# Substitutions in a minibinder against ribosomal protein bS6

The target is small ribosomal subunit protein bS6 from Cyanophyceae.

Target sequence: MTVKRLYETMYILRPDLPDQEADAAIAKYQDFLVQQEAEEITIQHRGRRRLAYDIKGHREGIYIQLNYSAIPTTIEALERSMRLADDVIRYMTIKLEPEAVEESAEDIPDAEAPIEEVDTVVE

Starting binder: SEARRLRRALLYYREALRQGDEDEAPYVFAQIRRLEDGLPPPEMTRAELREYVRRSYARYRELRRQQ

Predicted structure:
């Protein structure tokens, strides 16, 4: 039995999309989630934002936030759809926990966190 | 809550690292944090952004202990 979990996907649309085309893209990914049987879908338009670094030649992007309940294969399909699309310049998906569920789940990954190399020198 | 917002931004930091964007991950973190407040992207160097992530992680851990 596959249990649906809470996810959030932030994706960034090309800044040169007119509002009507951005709305169409947003509807497309919402419809995709519906077709994949995701539940509790909410969408937030986070606005056009200047980027601190160049993404695929762009210094600006339209940030869209999706919150939904789904199984992992749904996320894989959504991200593949975004990867293949010309209108999405970046996408990131995270798994959320309900606030009431206390999972001291994952330590934050440490590729950029220093390995604690401080020895406790006990003589 | 502050802890939830910090965790959310740290999860995006981790996702950026997983995607191989190590140099951009600290900026991704800061941008997510600024979206909650509607603020523009921070004007910080990459080194400053990495320190911001480290302090934020420490703050998150502290908040979780207080619960």
């Amino acid at each position: 039995m596959t249990v649906k979990r809470l996810y959030e996907t932030m994706y960034i649309l090309r800044p040169d999309l007119p509002d009507q085309e951005a709305d169409a893209a947003i509807a497309k990914y919402q419809d995709f989630l519906v077709q994949q049987e995701a539940e509790e879908i909410t969408i937030q338009h986070r606005g056009r934002r200047r980027l601190a670094y160049d993404i695929k030649g762009h210094r600006e992007g339209i940030y869209i936030q999706l919150n939904y309940s789904a199984i992992p294969t749904t996320i894989e399909a959504l991200e593949r759809s975004m990867r293949l699309a010309d209108d999405v310049i970046r996408y990131m998906t995270i798994k959320l926990e309900p606030e009431a569920v206390e999972e001291s789940a994952e330590d934050i990954p440490d590729a950029e966190a220093p390995i604690e190399e401080v020895d406790t020198v006990v003589e | 809550s502050e802890a939830r917002r910090l965790r959310r931004a740290l999860l995006y930091y981790r996702e950026a690292l997983r995607q191989g964007d190590e140099d951009e991950a600290p900026y991704v973190f800061a941008q997510i944090r600024r979206l909650e407040d509607g603020l523009p992207p921070p004007e910080m160097t990459r080194a400053e952004l990495r320190e911001y992530v480290r302090r934020s992680y420490a703050r998150y851990r502290e908040l979780r202990r207080q619960q």

Every structure and outcome below is a computed prediction, and none comes from measured binding.

## S1→R + L10→F + Y13→S + E24→F

In the starting binder, S1 has no lasting target contact. L10 and Y13 in helix 1 respectively rest against target I108 and graze target A113, while E24 in helix 2 lies against target Y53. Predicted affinity decreases sharply with these substitutions, and the starting design remains the running best. The variant has no reliable placement on the target, so the loss cannot be traced to any one position.

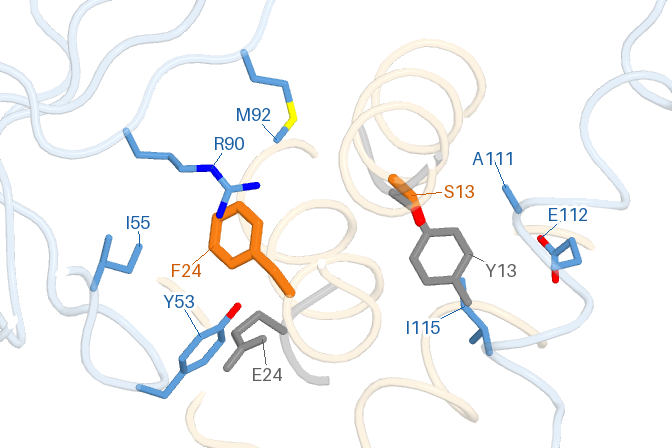
E24→F and Y13→S near target Y53, R90, M92 and E112, with old side chains gray, new ones orange and target residues blue. Throughout, dashed lines are the polar contacts of just the one model drawn; the text counts only contacts that most of the models share.

## Y60→W

Binder Y60, in helix 3, makes no consistent contact with the target. The tryptophan variant is a better predicted binder and becomes the running best. W60 reaches target I108, probably because its larger ring can cover this hydrophobic side chain within an otherwise acidic loop. Contacts also change around helix 2, where binder V28 gains target Y53, binder Q31 and P41 gain target A52, and binder Y27 loses target L51.

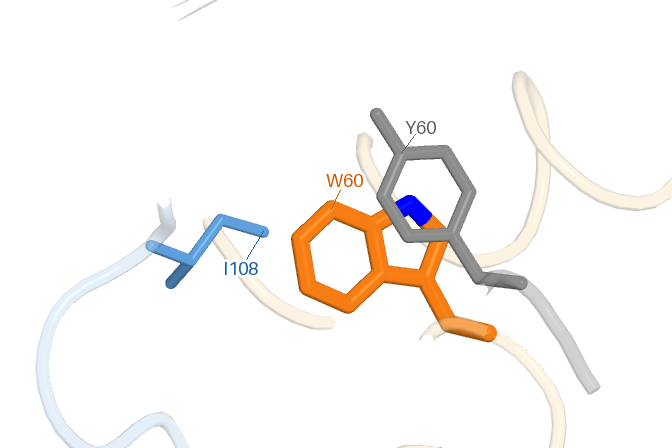
Y60→W beside target I108.

## L35→V

Binder L35, in helix 2, touches target M10, R46, R49 and Y63 and forms a backbone hydrogen bond with R46. The variant scores far below the running best and is dropped. V35 still meets R46 and Y63 but loses M10, R49 and the hydrogen bond, and binder R14 leaves target P109. The shorter valine seems unable to fill this site in the present design.

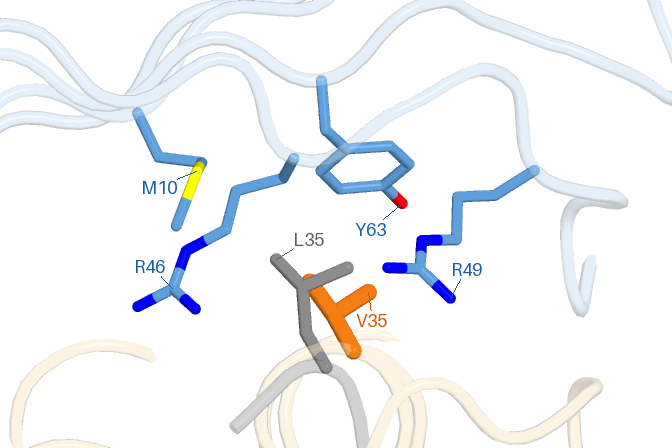
L35→V among target M10, R46, R49 and Y63.

## E15→A

In helix 1, binder E15 sits against target M92, close to the like charge of target E79. The predicted effect of alanine is negative, so E15 stays. A15 keeps the M92 contact and removes the apparent repulsion, which leaves the decrease unexplained by the contacts.

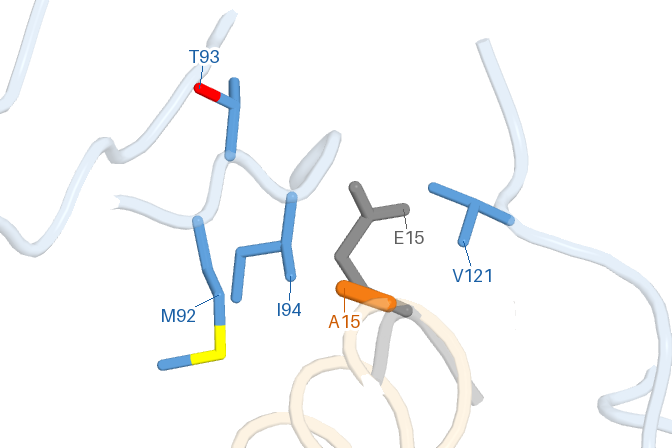
E15→A near target M92, T93 and I94.

## E22→K

Binder E22 lies in the loop between helices 1 and 2, with no regular target partner. Reversing its charge gives a poorer predicted binder, and the substitution is not kept. K22 finds no partner either, while binder R14 loses target P109 and binder Q31 loses its hydrogen bond to the target A52 backbone. The effect may therefore be indirect.

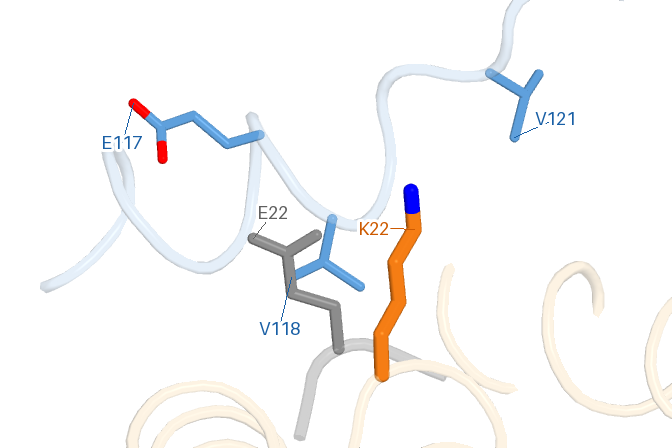
E22→K with target E117, V118 and V121.

## R4→Y + E22→D + E24→L + V53→T

Binder R4, in helix 1, forms a salt bridge with target E102. Binder E22 is free of the target, E24 contacts target Y53, and V53 in helix 3 brushes target E112. This combination scores below the running best, which stands. Y4 still touches E102 but cannot pair with its charge. L24 keeps target Y53, D22 and T53 have no stable contacts, and binder Y57 gains target P114. The missing salt bridge is a plausible cost, although this variant does not isolate it.

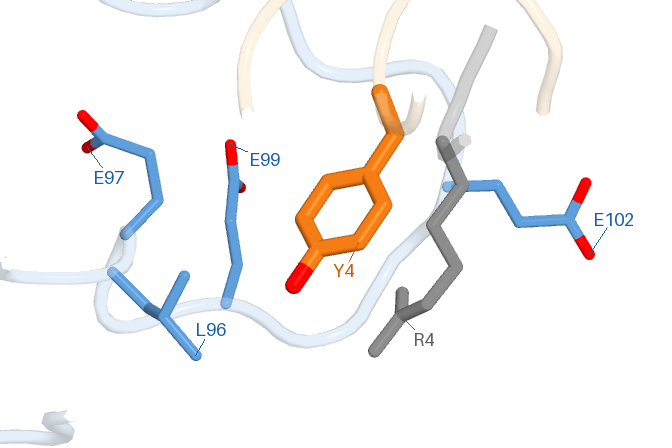
R4→Y near target L96, E99 and E102.

## V28→I + Q31→E + R34→A + P41→L

In helix 2, binder V28 contacts target Y53 and M92. Binder Q31 lies against target L51, A52 and Y63 and hydrogen-bonds to the backbone of target R50 and A52. Binder R34 has no persistent partner, and P41, in the following loop, touches target R50 and A52. Predicted affinity increases, and all four substitutions are carried into the new running best.

E31 forms a salt bridge with target R90 and hydrogen bonds with target Y63 and the A52 backbone. I28 rests against target R90 and M92, L41 keeps target A52, and A34 skims target R49. In helix 1, binder R14 gains a salt bridge with target E112 and binder A16 meets target M92, while binder R8 loses its hydrogen bond to target Q65. Adding an acid and removing an arginine plausibly suits this arginine-rich face of the target, but the credit belongs to the set.

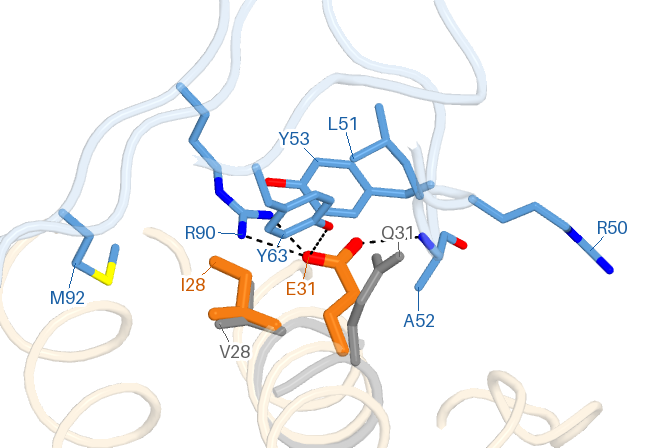
Q31→E and V28→I beside target A52, Y53, Y63, R90 and M92.

## R14→L

Binder R14, in helix 1, now lies along target E112 and pairs with its charge. Leucine has a strongly negative predicted effect and is rejected. No dependable complex emerges, so new contacts cannot be described. A hydrophobic side chain may be a poor match for this acidic stretch of the target.

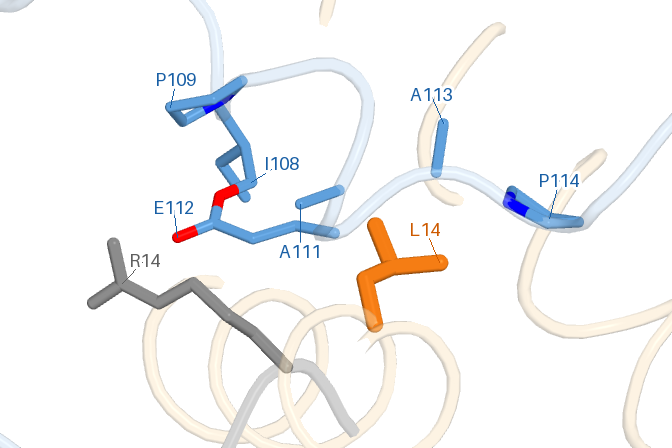
R14→L near target I108, P109 and E112, with the variant laid onto the earlier design's pose.

## R7→F + L17→R + Y27→F + Q67→R

In helix 1, binder R7 makes a salt bridge with target E102 and L17 has no settled contact. Binder Y27 in helix 2 rests on target A52 and Y53, and the terminal Q67 lightly touches target E103. The result is a poorer predicted binder, leaving the running best unchanged. F7 contacts target E102 and I108, F27 keeps the tyrosine's partners, R17 grazes target P114 and E116, and R67 pairs with target E99 and E103. Salt bridges at a probably mobile chain end may not repay the one lost from helix 1, though the individual effects are unknown.

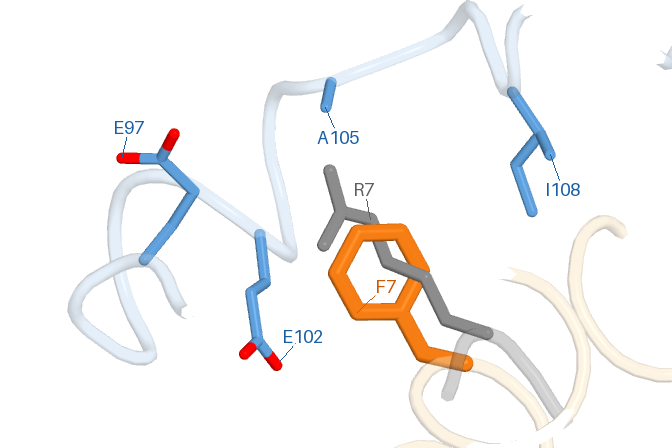
R7→F near target E102, A105 and I108.

## G38→D

Binder G38, in the loop after helix 2, has no sustained target contact. With aspartate, predicted affinity is about the same, and the running best keeps glycine. D38 forms a salt bridge with target R49, and binder A34 gains a backbone hydrogen bond to the same residue. However, the salt bridges from binder R14 to target E112 and from binder E36 to target R46 disappear, so gains and losses may cancel.

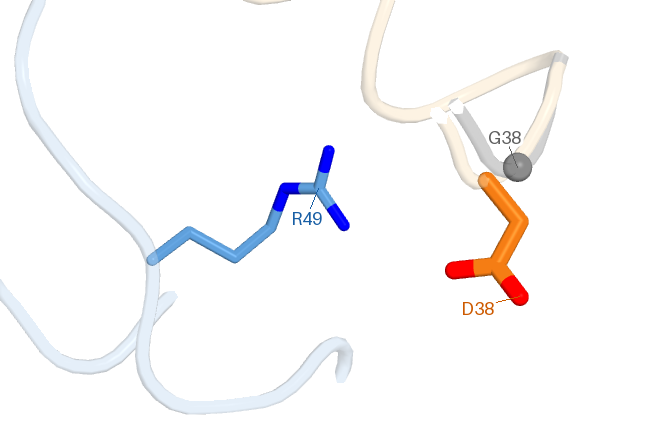
G38→D beside target R49.

## A16→S + I28→M + R64→F + Q67→N

Binder A16 and I28 both contact target M92, and I28 also meets target R90. Binder R64, in helix 3, pairs with target D107 and hydrogen-bonds to the target A105 backbone, while Q67 brushes target E103. The variant scores far below the running best and is discarded. Its position on the target is unresolved. Either disturbing the nonpolar cover over M92 or removing the charge at binder position 64 could contribute.

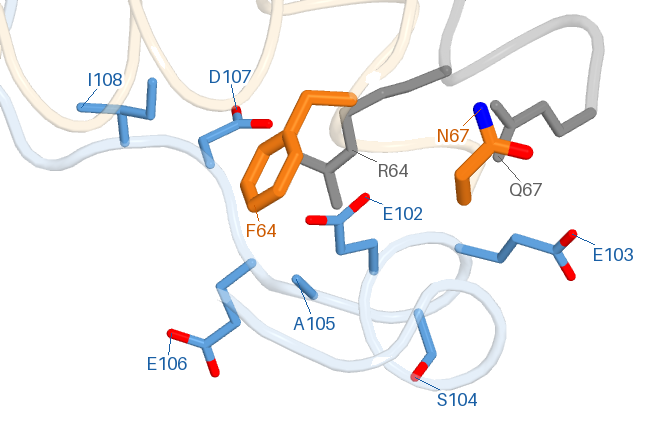
R64→F and Q67→N near target E103, A105 and D107, with the variant laid onto the earlier design's pose.

## R14→Q + Q19→M + E31→K + L41→I

Binder R14 pairs with target E112, and Q19 in helix 1 just reaches target M92. Binder E31 links target R90, Y63 and the A52 backbone, while L41 also leans on target A52. Predicted affinity decreases steeply, and none of these substitutions is retained. There is no trustworthy pose to inspect. Lysine at binder position 31 would probably repel R90, but the loss of arginine at 14 could also account for the drop.

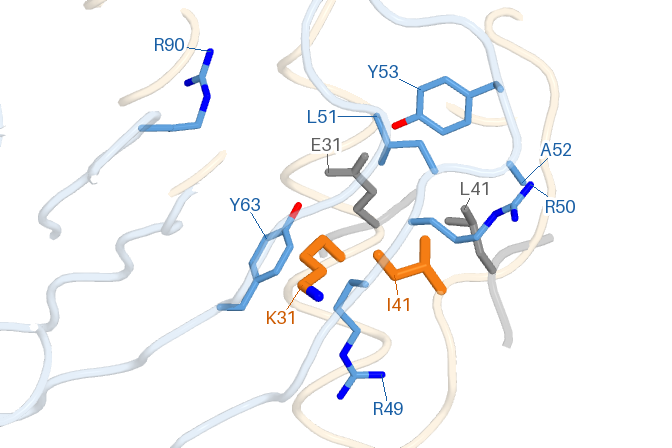
E31→K and L41→I near target R50, A52, Y63 and R90.

## L35→V

In the current running best, binder L35 touches target M10, R46 and R49 and keeps its backbone hydrogen bond with R46. This time valine leaves predicted affinity essentially unchanged, and leucine stays. V35 preserves the hydrogen bond, contacts target R46, R49 and Y63, and is joined by binder I32, which takes over target M10. That compensation may explain why a substitution that was costly before helix 2 and its loop changed is now tolerated.

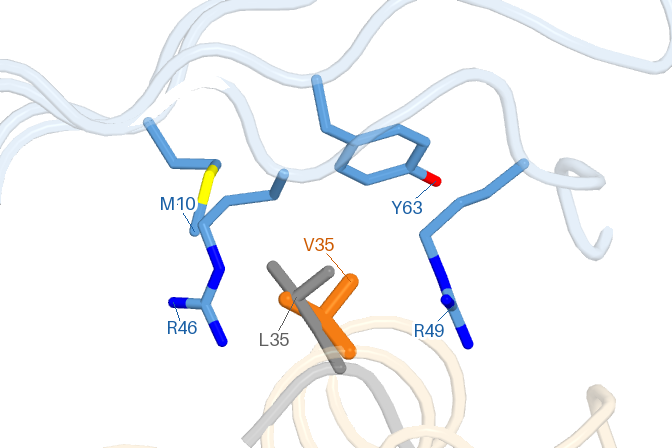
L35→V with target M10, R46, R49 and Y63.

## R14→P

This variant replaces binder R14, the salt-bridge partner of target E112, with proline inside helix 1. It is a much poorer predicted binder and is set aside. The pose moves, P14 has no lasting contact, binder R7 loses its salt bridge with target E102, and binder Y12 no longer lies against target E8.

Proline probably distorts the helix, but leucine was also very costly here, which points to a need for arginine itself. The E112 salt bridge is unlikely to be the whole reason, since G38→D lost it with little predicted effect.

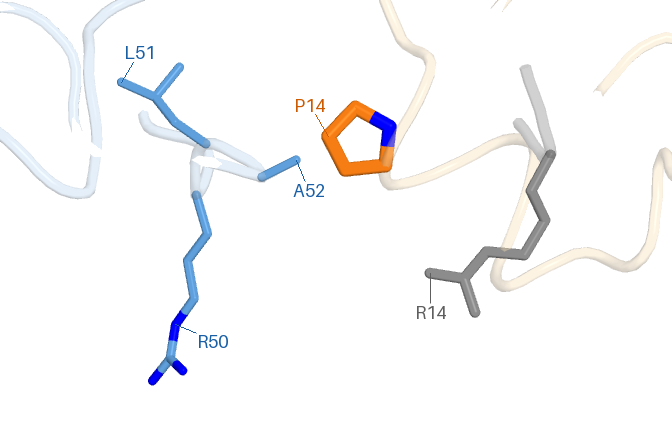
R14→P with target R50, L51 and A52, with the old binder laid onto the new pose.

## R4→Y

Binder R4, which pairs with target E102, is now replaced on its own. Predicted affinity decreases, so arginine remains. The binder settles differently, with Y4 only skimming target L96. Binder R7 and R14 lose their salt bridges and L35 its backbone hydrogen bond, although binder Y57 gains target E112. Both variants containing Y4 suggest that a positive charge suits this acidic region better than an aromatic ring.

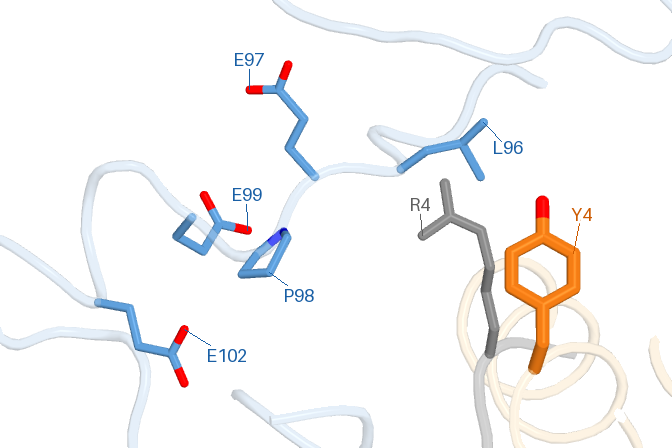
R4→Y beside target L96, E99 and E102.

## E15→S + Q19→N + L35→D + Y57→F

Binder E15 contacts target M92 and Q19 grazes it, while L35 sits among target M10, R46 and R49. In helix 3, binder Y57 touches target A113 and hydrogen-bonds to the target I108 backbone. The predicted effect is strongly negative, and the running best holds.

The pose changes. S15 and N19 stay by M92, and S15 adds a hydrogen bond to the target T93 backbone. D35 pairs with R46 and R49 but leaves M10, and F57, lacking the hydroxyl, moves to target E112 and P114. Binder R14 and E36 lose their salt bridges. The new polar contacts apparently fail to offset these losses, with no single substitution shown to be responsible.

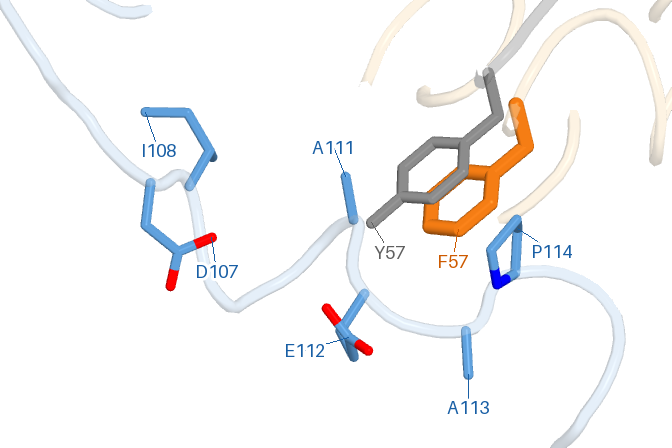
Y57→F near target I108, E112, A113 and P114.

## Y13→K + E43→A + R54→L + R64→A

Binder Y13 rests against target P114, and E43 in the loop before helix 3 brushes target R50. In helix 3, binder R54 lightly contacts target P114, I115 and E116, and R64 engages target A105 and D107. The variant scores far below the running best and is not adopted. It has no well-defined placement. Binder Y13 and R64 were each also replaced in an earlier variant with a large predicted loss, which hints at their importance without isolating either.

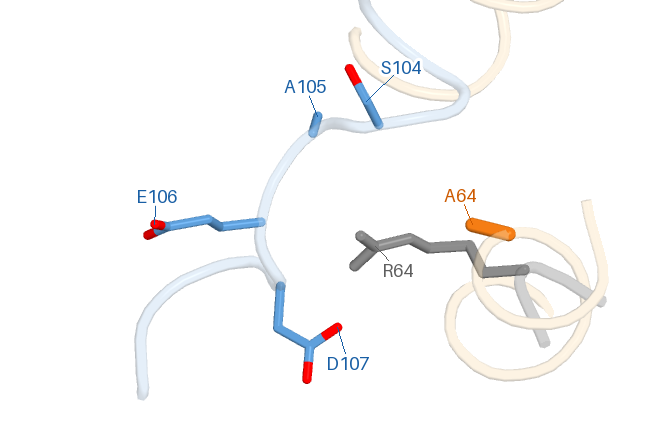
R64→A near target A105, E106 and D107, with the variant laid onto the earlier design's pose.

## The final design and what the target wants

The best design combines Y60→W with V28→I + Q31→E + R34→A + P41→L. It is a much better predicted binder than the start, and its interface is modelled with confidence.

Final binder: SEARRLRRALLYYREALRQGDEDEAPYIFAEIRALEDGLPLPEMTRAELREYVRRSYARWRELRRQQ

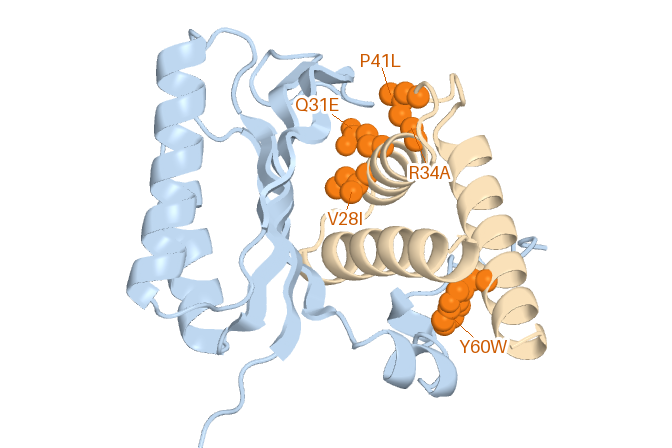
The final complex, with the target pale blue, the binder pale orange and side chains that differ from the start as orange spheres.

The predictions favor nonpolar cover over the target's strands. Binder L11, Y12, A16, I28 and L35 together cover target M10, M92 and I94, and Y12 also hydrogen-bonds to target E8. Position 35 suits leucine, with valine tolerated only in the later design. Beside this patch, the favored design places binder Y27 and L41 against target A52 and a glutamate at 31 between target R90 and Y63.

Along the target's acidic C-terminal stretch, the predictions favor arginine at binder positions 14 and 4 and, on evidence from combined substitutions, at 7 and 64. They also favor tryptophan at 60, which joins binder L10 on target I108. Binder Y13 and Y57 add ring contacts and a hydrogen bond in this region, though neither is tested alone.

The changes to avoid are removing these arginines, putting proline in helix 1, and making E15→A or E22→K, whose predicted costs have no direct explanation in their own contacts. Added salt bridges at binder positions 35, 38 and 67 come with no predicted gain in variants that also lose existing contacts.